# Designing a minibinder against the helical face of an LprI-like domain

The target is a lysozyme inhibitor LprI-like N-terminal domain-containing protein from Pseudomonas, and the binder is an 80-residue minibinder. The site poses a mixed chemical problem. It is mostly helical, with greasy patches broken up by many positive charges and a few negative ones. A binder must cover the nonpolar surface without stranding its own polar groups or setting like charges against each other.

Target sequence: MRFYLFAFGLTALVAFQPAFAMDEEDYSATFNTCLDESKGTTRDMLSCISAETKLQDTRLNEAYQNTMATFSDPQKAKLKETQRLWIKYRDANCSLYTNATGGTIDALNTASCLLDMTKARADELSRFTEQDPSL

Starting binder sequence: MEESREIARELLELLSRNFDRDPDFVEEVLALLEKLAEDNPEFAELKEKFEEYYDDDDDYQAYSDARREIQLFLLIFLAQ

Predicted complex (target, then binder):
Amino acid sequence: MRFYLFAFGLTALVAFQPAFAMDEEDYSATFNTCLDESKGTTRDMLSCISAETKLQDTRLNEAYQNTMATFSDPQKAKLKETQRLWIKYRDANCSLYTNATGGTIDALNTASCLLDMTKARADELSRFTEQDPSL
Amino acid sequence: MEESREIARELLELLSRNFDRDPDFVEEVLALLEKLAEDNPEFAELKEKFEEYYDDDDDYQAYSDARREIQLFLLIFLAQ
Repeated sequence: MRFYLFAFGLTALVAFQPAFAMDEEDYSATFNTCLDESKGTTRDMLSCISAETKLQDTRLNEAYQNTMATFSDPQKAKLKETQRLWIKYRDANCSLYTNATGGTIDALNTASCLLDMTKARADELSRFTEQDPSL
Repeated sequence: MEESREIARELLELLSRNFDRDPDFVEEVLALLEKLAEDNPEFAELKEKFEEYYDDDDDYQAYSDARREIQLFLLIFLAQ
């Protein structure tokens, strides 16, 4: 296997490169395998989403604790409050899908919302301790 | 079985409309989980976790985890 530095034309793309989540990656390989094996059933897909959400919860909890350990006391207070607001917002936002159509898609959309927001928050908080200083 | 599914729908609806930890909301969540646990033992573990963390004022993460685990399990339970 060859690892090129690539020097990926990142310098050519840097002028366009916003500071948003460019390393938003697909979920775990286990999740993808789980979904592939669940073909045709809502219940099995929900089980896959639930398992991946537990992994993303672990990531979020670790990112939160690592960031708290890094922050000064004033920043700790801000982080605690933003996390409180985020949890309330996540639950309210994902509730928009609960019973929205009355069909089985509602459950998948609700569960996917909970997973997606949990991963995005874990990614966001991880940046405070993994920030690329070149940005 | 049919009664459990109706209770599960009631709990899911309750969670979809209440986003704070007021005492009446918490009491109702615990009561519904206790009823569900009579025939579905997985709900007993969910009840214990929610009961442990609903009043954690220092860190909302434990409450968040407990709440989300209930929601996801209800969705799976109702998809049967």

Every structure and every outcome described here was computed; nothing was measured in a laboratory.

On the target, L46, L60, Y64, I87, A111 and L114 offered nonpolar surface, while R43, K54, K80, R84, K88 and R90 supplied positive charge and D57 and D91 negative charge. The starting binder met this face mainly with its helix 4, helped by helix 1 and the loop holding F19 and D20. That starting design was the first template.

## 1. Y60F

This mutation removed the hydroxyl from an aromatic residue in the binder's helix 4. Relative to the template, Y60F was predicted to make the interaction with the target stronger, and the mutant became the new template. Y60 had hydrogen-bonded to target R84 and packed against R84 and I87. F60 gave up that hydrogen bond but lay against K80, Q83, R84 and I87. The likely reason is that a purely nonpolar ring suited this surface better than one carrying a hydroxyl.

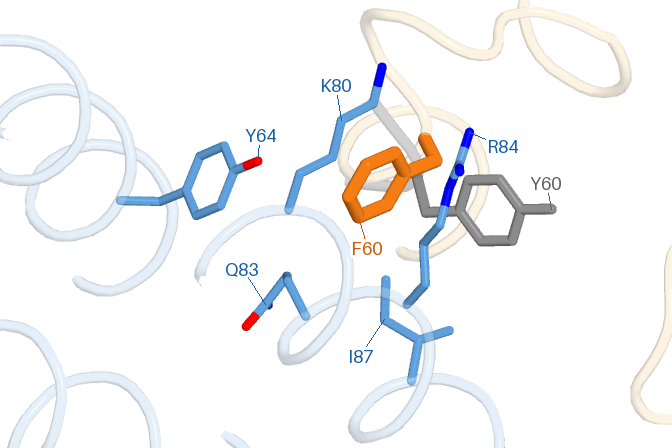
Close-up of Y60F, with the old side chain gray, the new one orange, and target residues Y64, K80, Q83, R84 and I87 blue. Only one of the repeated predictions is pictured each time, with dashes for its possible hydrogen bonds; the text counts only contacts that most of the models share.

## 2. F25V, D65S, R68V and L72N

One mutation fell in the binder's helix 2 (F25V) and three in helix 4. With all four installed, the binder was predicted to prove superior, and this mutant became the template. Position 25 had no steady target contact before or after. D65 had sat near target D57, a like charge; S65 hydrogen-bonded to D57 and N61. R68 had paired with D57 but crowded R90, whereas V68 made only slight contact. N72 kept packing on S50 but lost T53, A111 and L114. Relief of like-charge repulsion may have helped, though no single mutation can be credited.

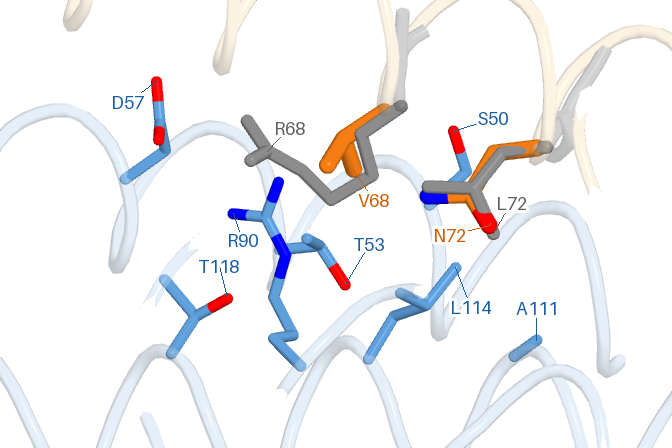
Close-up of L72N and R68V, with target residues including S50, T53, D57, R90, A111 and L114.

## 3. D57Q

This mutation replaced an acid with a neutral amide in the loop before the binder's helix 4. After D57Q, the binder was predicted to bind more loosely, so the template stayed as it was. In the template, D57 made only marginal contact with target R84; Q57 made no steady contact. Elsewhere, binder Q61 gained packing on L60. These small changes do not explain the predicted loss.

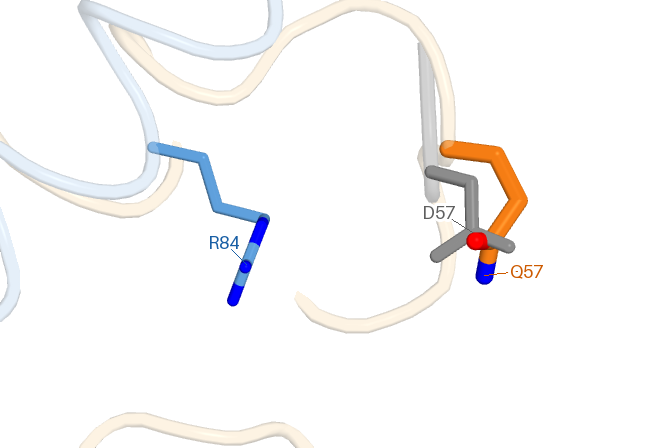
Close-up of D57Q beside target residue R84.

## 4. F19H and V68S

The first mutation lay in the loop after the binder's helix 1, the second in helix 4. Relative to the template, the pair was predicted to make the interaction with the target weaker, and the template was retained. H19 still packed on target D91 and A92, as F19 had. S68 gained a hydrogen bond to R90, and binder E13 and the S16 backbone gained hydrogen bonds to N99 and S95. Both mutations made the binder more polar, which may have cost more than the new hydrogen bonds returned. The two effects were not separated.

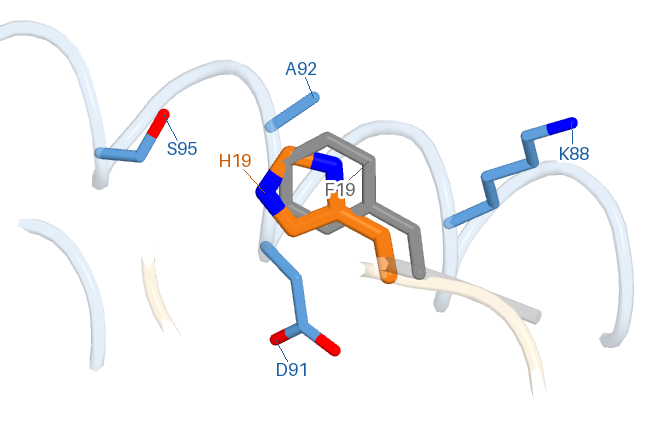
Close-up of F19H, with target residues K88, D91, A92 and S95.

## 5. S16L

This mutation put a bulky nonpolar side chain in the binder's helix 1. With S16L installed, the binder was predicted to prove inferior, and the template did not change. S16 had lightly touched target S95 and T98; L16 packed on D91 and S95. Meanwhile, binder L12 lost its packing on T98, and E69 lost its salt bridge with K54. A plausible reason is that a greasy side chain gained little among polar and charged neighbors.

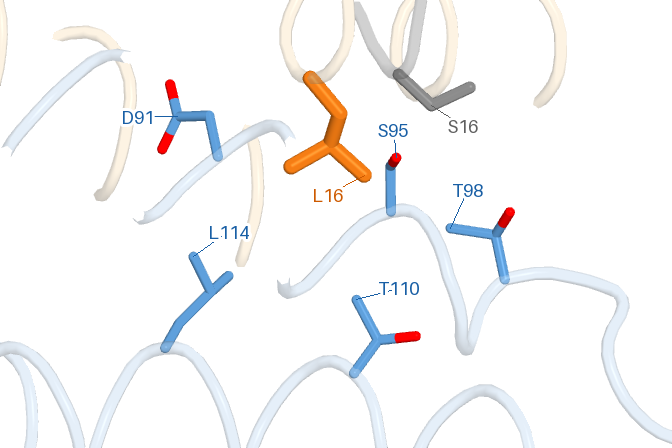
Close-up of S16L, with target residues D91, S95, T98, T110 and L114.

## 6. F19L, R67K, Q71E and L75P

Alongside the loop mutation F19L, this mutant changed three positions in the binder's helix 4. After these four mutations, the binder was predicted to bind far more loosely, and the template was kept. L19 lost A92 but kept D91. K67 held the salt bridge with D91 without R67's packing. E71 gave up packing on L114 and placed a like charge near D91. P75 kept L46 and A107 but lost T110 and A111. Proline disfavors a regular helix, so L75P is a natural suspect, but the mutant does not isolate it.

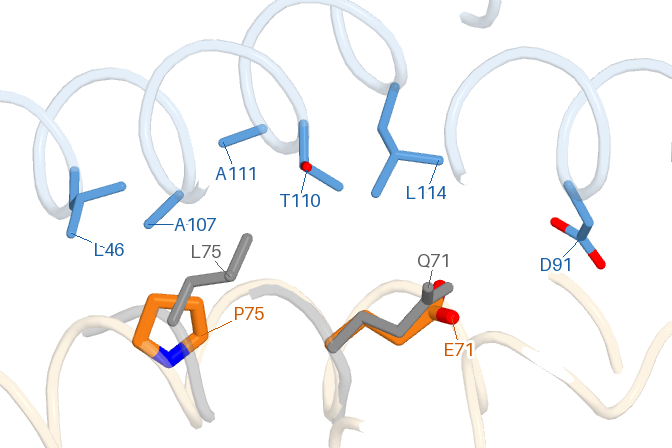
Close-up of L75P and Q71E, with target residues L46, D91, A107, T110, A111 and L114.

## 7. Q61M and Q71V

Both mutations replaced glutamine with a nonpolar residue in the binder's helix 4. Relative to the template, they were predicted to make the interaction with the target stronger, and this mutant became the template. Q61 had hydrogen-bonded to target N61 and Q83 while packing on Y64 and Q83. M61 dropped the hydrogen bonds and packed on all three residues. V71 kept the contact with L114 that Q71 had made. Nonpolar side chains probably suited Y64 and L114 better, but the share of each mutation is unknown.

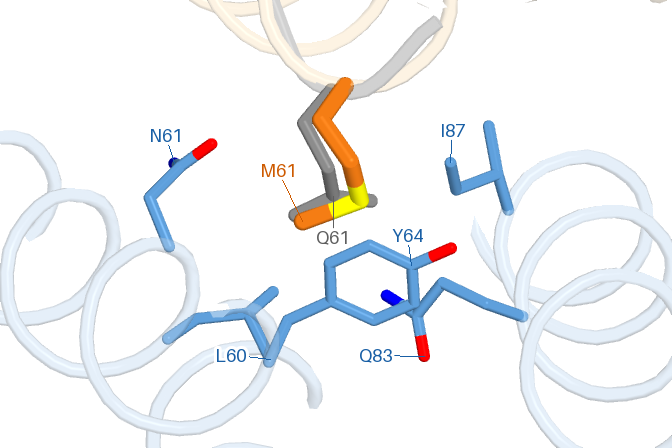
Close-up of Q61M, with target residues L60, N61, Y64, Q83 and I87.

## 8. D20E

This mutation lengthened an acidic side chain in the loop after the binder's helix 1. With D20E installed, the binder was predicted to prove equivalent, so the template stood. Both D20 and E20 packed on target K88 and formed a salt bridge with it. The preserved negative charge probably accounts for the similar result. Binder V71 lost its packing on L114, without a visible predicted cost.

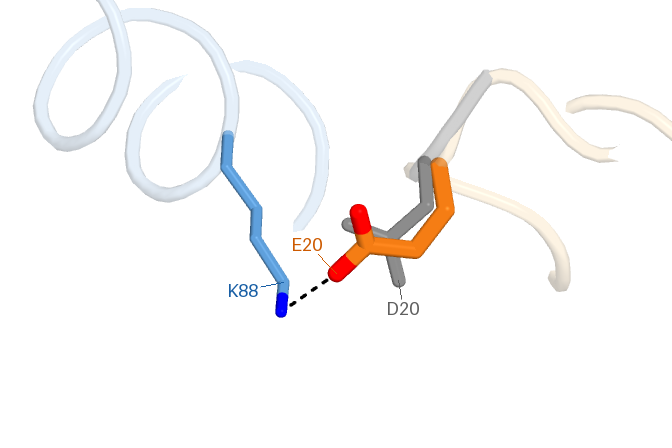
Close-up of D20E beside target residue K88.

## 9. L75M

This mutation exchanged one nonpolar side chain for a more flexible one in the binder's helix 4. After L75M, the binder was predicted to bind about as before, and the template was unchanged. L75 had packed on target L46, A107, T110 and A111; M75 kept all but L46. The contact between binder V71 and L114 was lost too. Retained nonpolar character at position 75 may explain the tolerance.

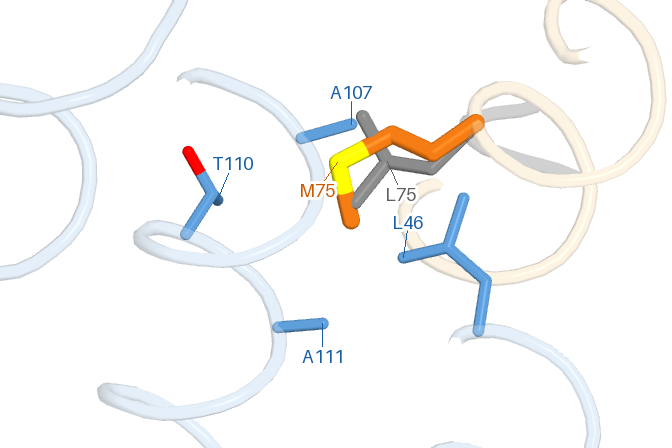
Close-up of L75M, with target residues L46, A107, T110 and A111.

## 10. K47R

This mutation kept a positive charge in the binder's helix 3. Relative to the template, K47R was predicted to make the interaction with the target neither stronger nor weaker, and the template remained. Neither side chain had a steady target contact, which fits the result. Packing by binder D20 on K88 and V71 on L114 disappeared, but these shifts carried no apparent predicted penalty.

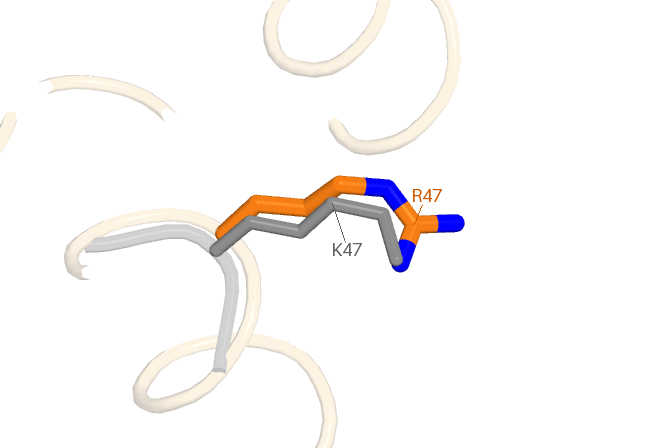
Close-up of K47R, with no target residue close enough to be drawn.

## 11. R67K and L75M

This mutant joined a charge-preserving mutation to the methionine already tried alone, both in the binder's helix 4. With the pair installed, the binder was predicted to prove equivalent, and the template was not replaced. K67 kept the salt bridge with target D91 but lost R67's packing on it. M75 again packed on A107, T110 and A111, without L46. Binder E13 gained a hydrogen bond to N99, while V71 lost L114. Keeping a positive charge opposite D91 may have been sufficient here.

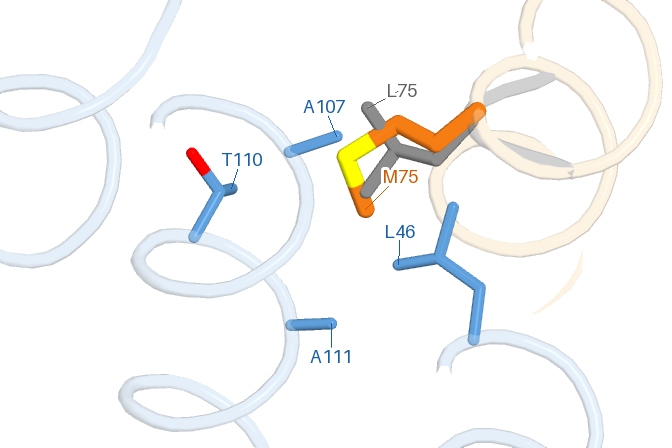
Close-up of L75M in the mutant that also carried R67K, with target residues L46, A107, T110 and A111.

## 12. A31G and E34K

Both mutations lay in the binder's helix 2, the second reversing a charge. After them, the binder was predicted to bind about as before, and the template carried on. None of the four side chains, old or new, had a steady target contact. Their separation from the interface is the likely reason that so little changed.

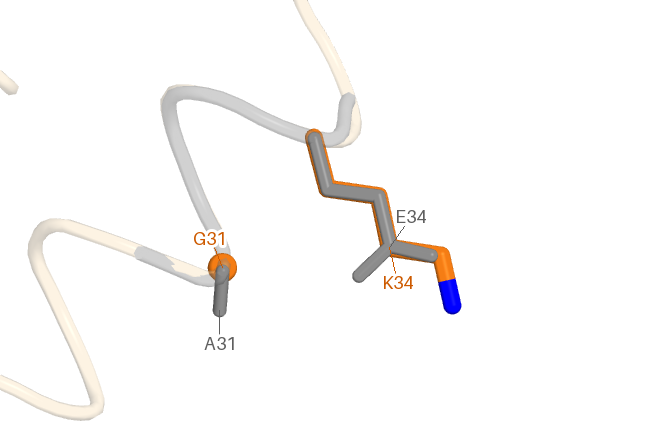
Close-up of A31G and E34K, with no target residue close enough to be drawn.

## 13. F19L, D57F, S64T and I76L

Two mutations fell in binder loops and two in helix 4. Relative to the template, the set was predicted to make the interaction with the target far weaker, so the template was kept. L19 lost packing on target S95 but held D91 and A92. F57 lost the salt bridge that D57 made with K80 in this template. T64 kept packing on I87 and the hydrogen bond to R90, and L76 kept R43, L46 and S47. Binder F60 also lost Y64. The contacts do not clearly account for so large a drop, or show which mutation caused it.

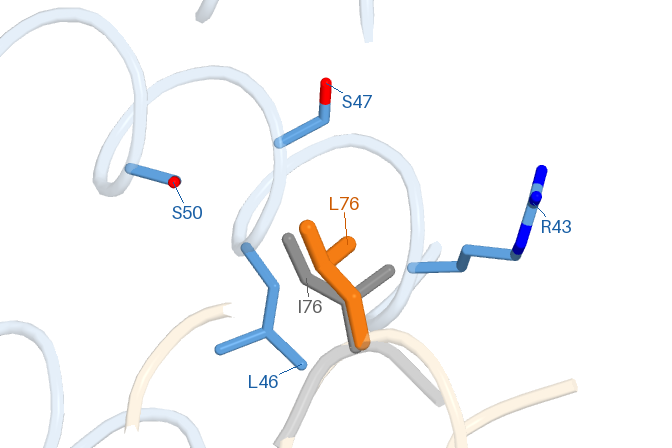
Close-up of I76L, with target residues R43, L46, S47 and S50.

## 14. I7V, D57E, N72F and L75M

This mutant changed helix 1, the loop before helix 4, and two helix 4 positions of the binder. With all four mutations installed, it was predicted to prove equivalent, and the template stayed in place. Position 7 had no steady contact either way. E57 lost D57's salt bridge with target K80. F72 extended N72's packing on S50 to I49, T53, A111 and L114, while M75 lost only L46. The broader nonpolar contact at position 72 brought no net predicted gain, although other mutations could have masked one.

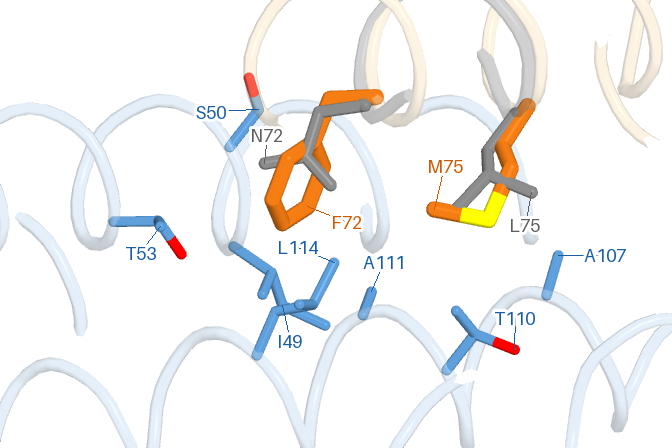
Close-up of N72F and L75M, with target residues including I49, S50, T53, A107, T110, A111 and L114.

## 15. F19S, R67K, V68W and Q80A

These mutations touched the binder's F19 loop, helix 4 and the C-terminal end. After them, the binder was predicted to bind more loosely, and the template was retained. S19 lost F19's packing on target D91, A92 and S95. K67 kept its salt bridge with D91, and A80 still packed on R43. W68 gained packing on T53, K54 and D57, plus a hydrogen bond to D57. Loss of the aromatic ring at position 19 may have outweighed those gains, though the mutations were not tested apart.

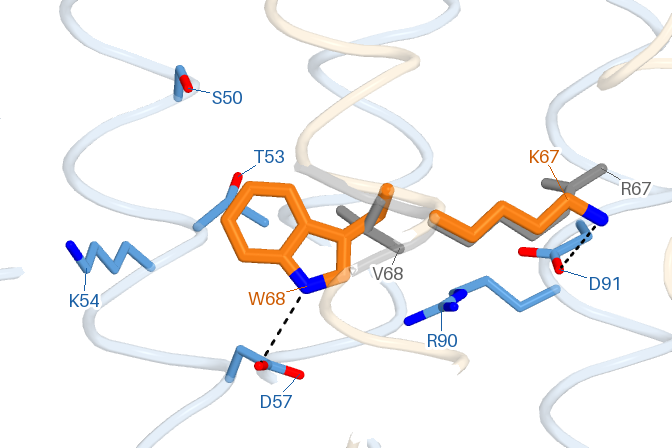
Close-up of V68W and R67K, with target residues S50, T53, K54, D57, R90 and D91.

## 16. F60V, S64Q, E69I and N72S

All four mutations lay in the binder's helix 4. Relative to the template, they were predicted to make the interaction with the target far weaker, and the template did not change. F60 had packed on target Y64, K80, Q83, R84 and I87; V60 reached only R84. Q64 kept I87 but lost the hydrogen bond to R90. I69 packed on K54, and S72 made only faint contact with S50 and T53. Valine was probably too small to replace the phenylalanine ring, but the other mutations may have contributed.

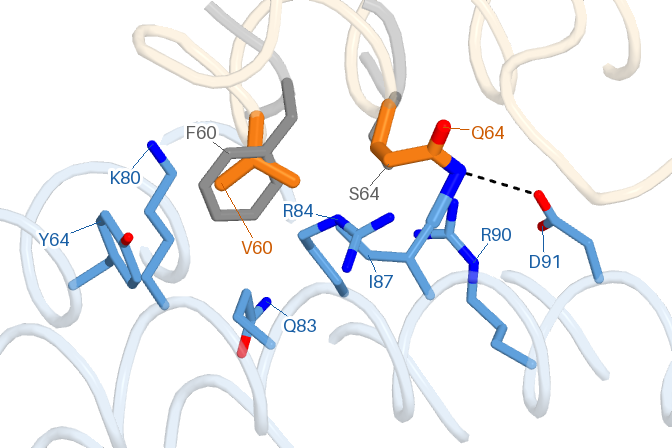
Close-up of F60V and S64Q, with target residues including Y64, K80, Q83, R84, I87 and R90.

## 17. E69Q

This mutation removed a negative charge from the binder's helix 4. With E69Q installed, the binder was predicted to prove equivalent, and the template held. E69 had only grazed target K54, while Q69 packed on it. The acid was making no salt bridge in this template, which may be why its charge could be lost without a predicted penalty.

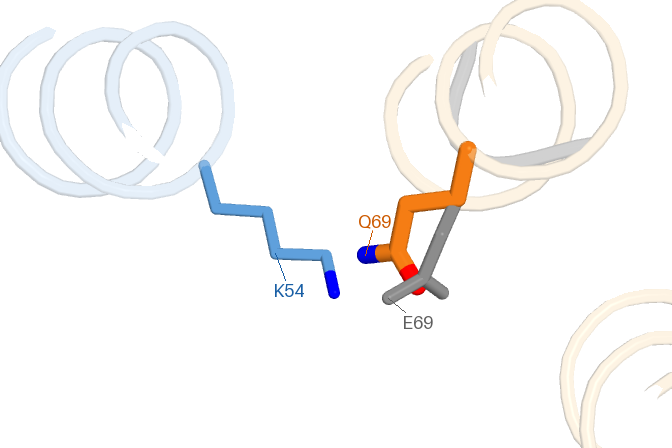
Close-up of E69Q beside target residue K54.

## 18. D57Y

This mutation placed an aromatic residue in the loop before the binder's helix 4. After D57Y, the binder was predicted to bind about as before, and the template was left unchanged. D57's salt bridge with target K80 gave way to slight contact between Y57 and R84, and binder V71 lost L114. Since the charge was lost without a predicted cost, charge alone does not explain the poorer result for D57Q.

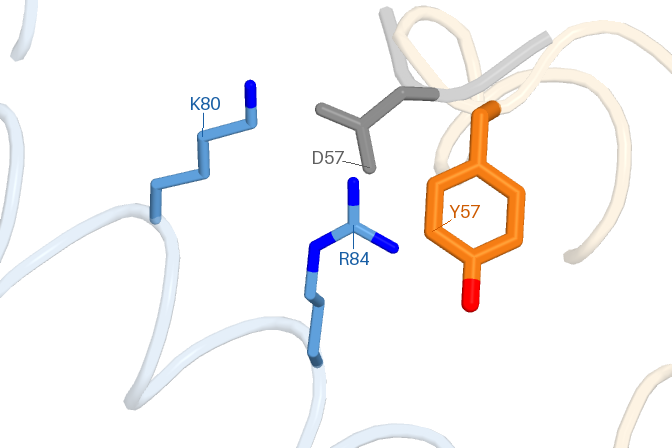
Close-up of D57Y, with target residues K80 and R84.

## The overall best design

The best design was the mutant from trial 7, which combined Y60F, F25V, D65S, R68V, L72N, Q61M and Q71V. It was predicted to bind far better than the starting design, and its modelled interface was confident.

Final binder sequence: MEESREIARELLELLSRNFDRDPDVVEEVLALLEKLAEDNPEFAELKEKFEEYYDDDDDFMAYSSARVEIVNFLLIFLAQ

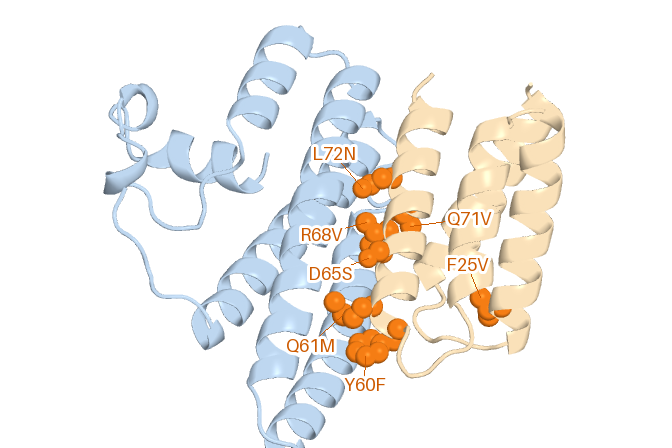
The whole final complex, with the target pale blue, the binder pale orange, and the side chains that differ from the start shown as orange spheres.

## What this target wants from a binder

The predictions favor a largely nonpolar helix 4 with a few well-placed polar groups. Position 60 has the clearest support: phenylalanine was preferred to tyrosine in a direct test, and the mutant carrying valine there did far worse. Methionine at 61, facing Y64 and Q83, and valine at 71, near L114, came in together and are best kept together. Position 75 should stay nonpolar and helix-friendly; leucine and methionine were predicted to be equivalent, while proline appeared only in a much weaker mutant.

Charge should be matched to the target. An acid at 20 serves K88, and aspartate and glutamate did equally well. A positive residue at 67 serves D91; lysine was tolerated alongside L75M. Serine at 65 and valine at 68 entered a better design as they removed charges near D57 and R90, but their separate effects are unknown. Position 57 is less settled, because glutamine was unfavorable and tyrosine neutral.

Phenylalanine at 19 is the prudent choice, since every mutant that replaced it was predicted to be weaker, though always with other changes. Serine at 16 is better kept than leucine. Wider contact is no guarantee of a gain, as the phenylalanine at 72 suggested, and mutations far from the interface, such as K47R, offer little leverage on predicted binding.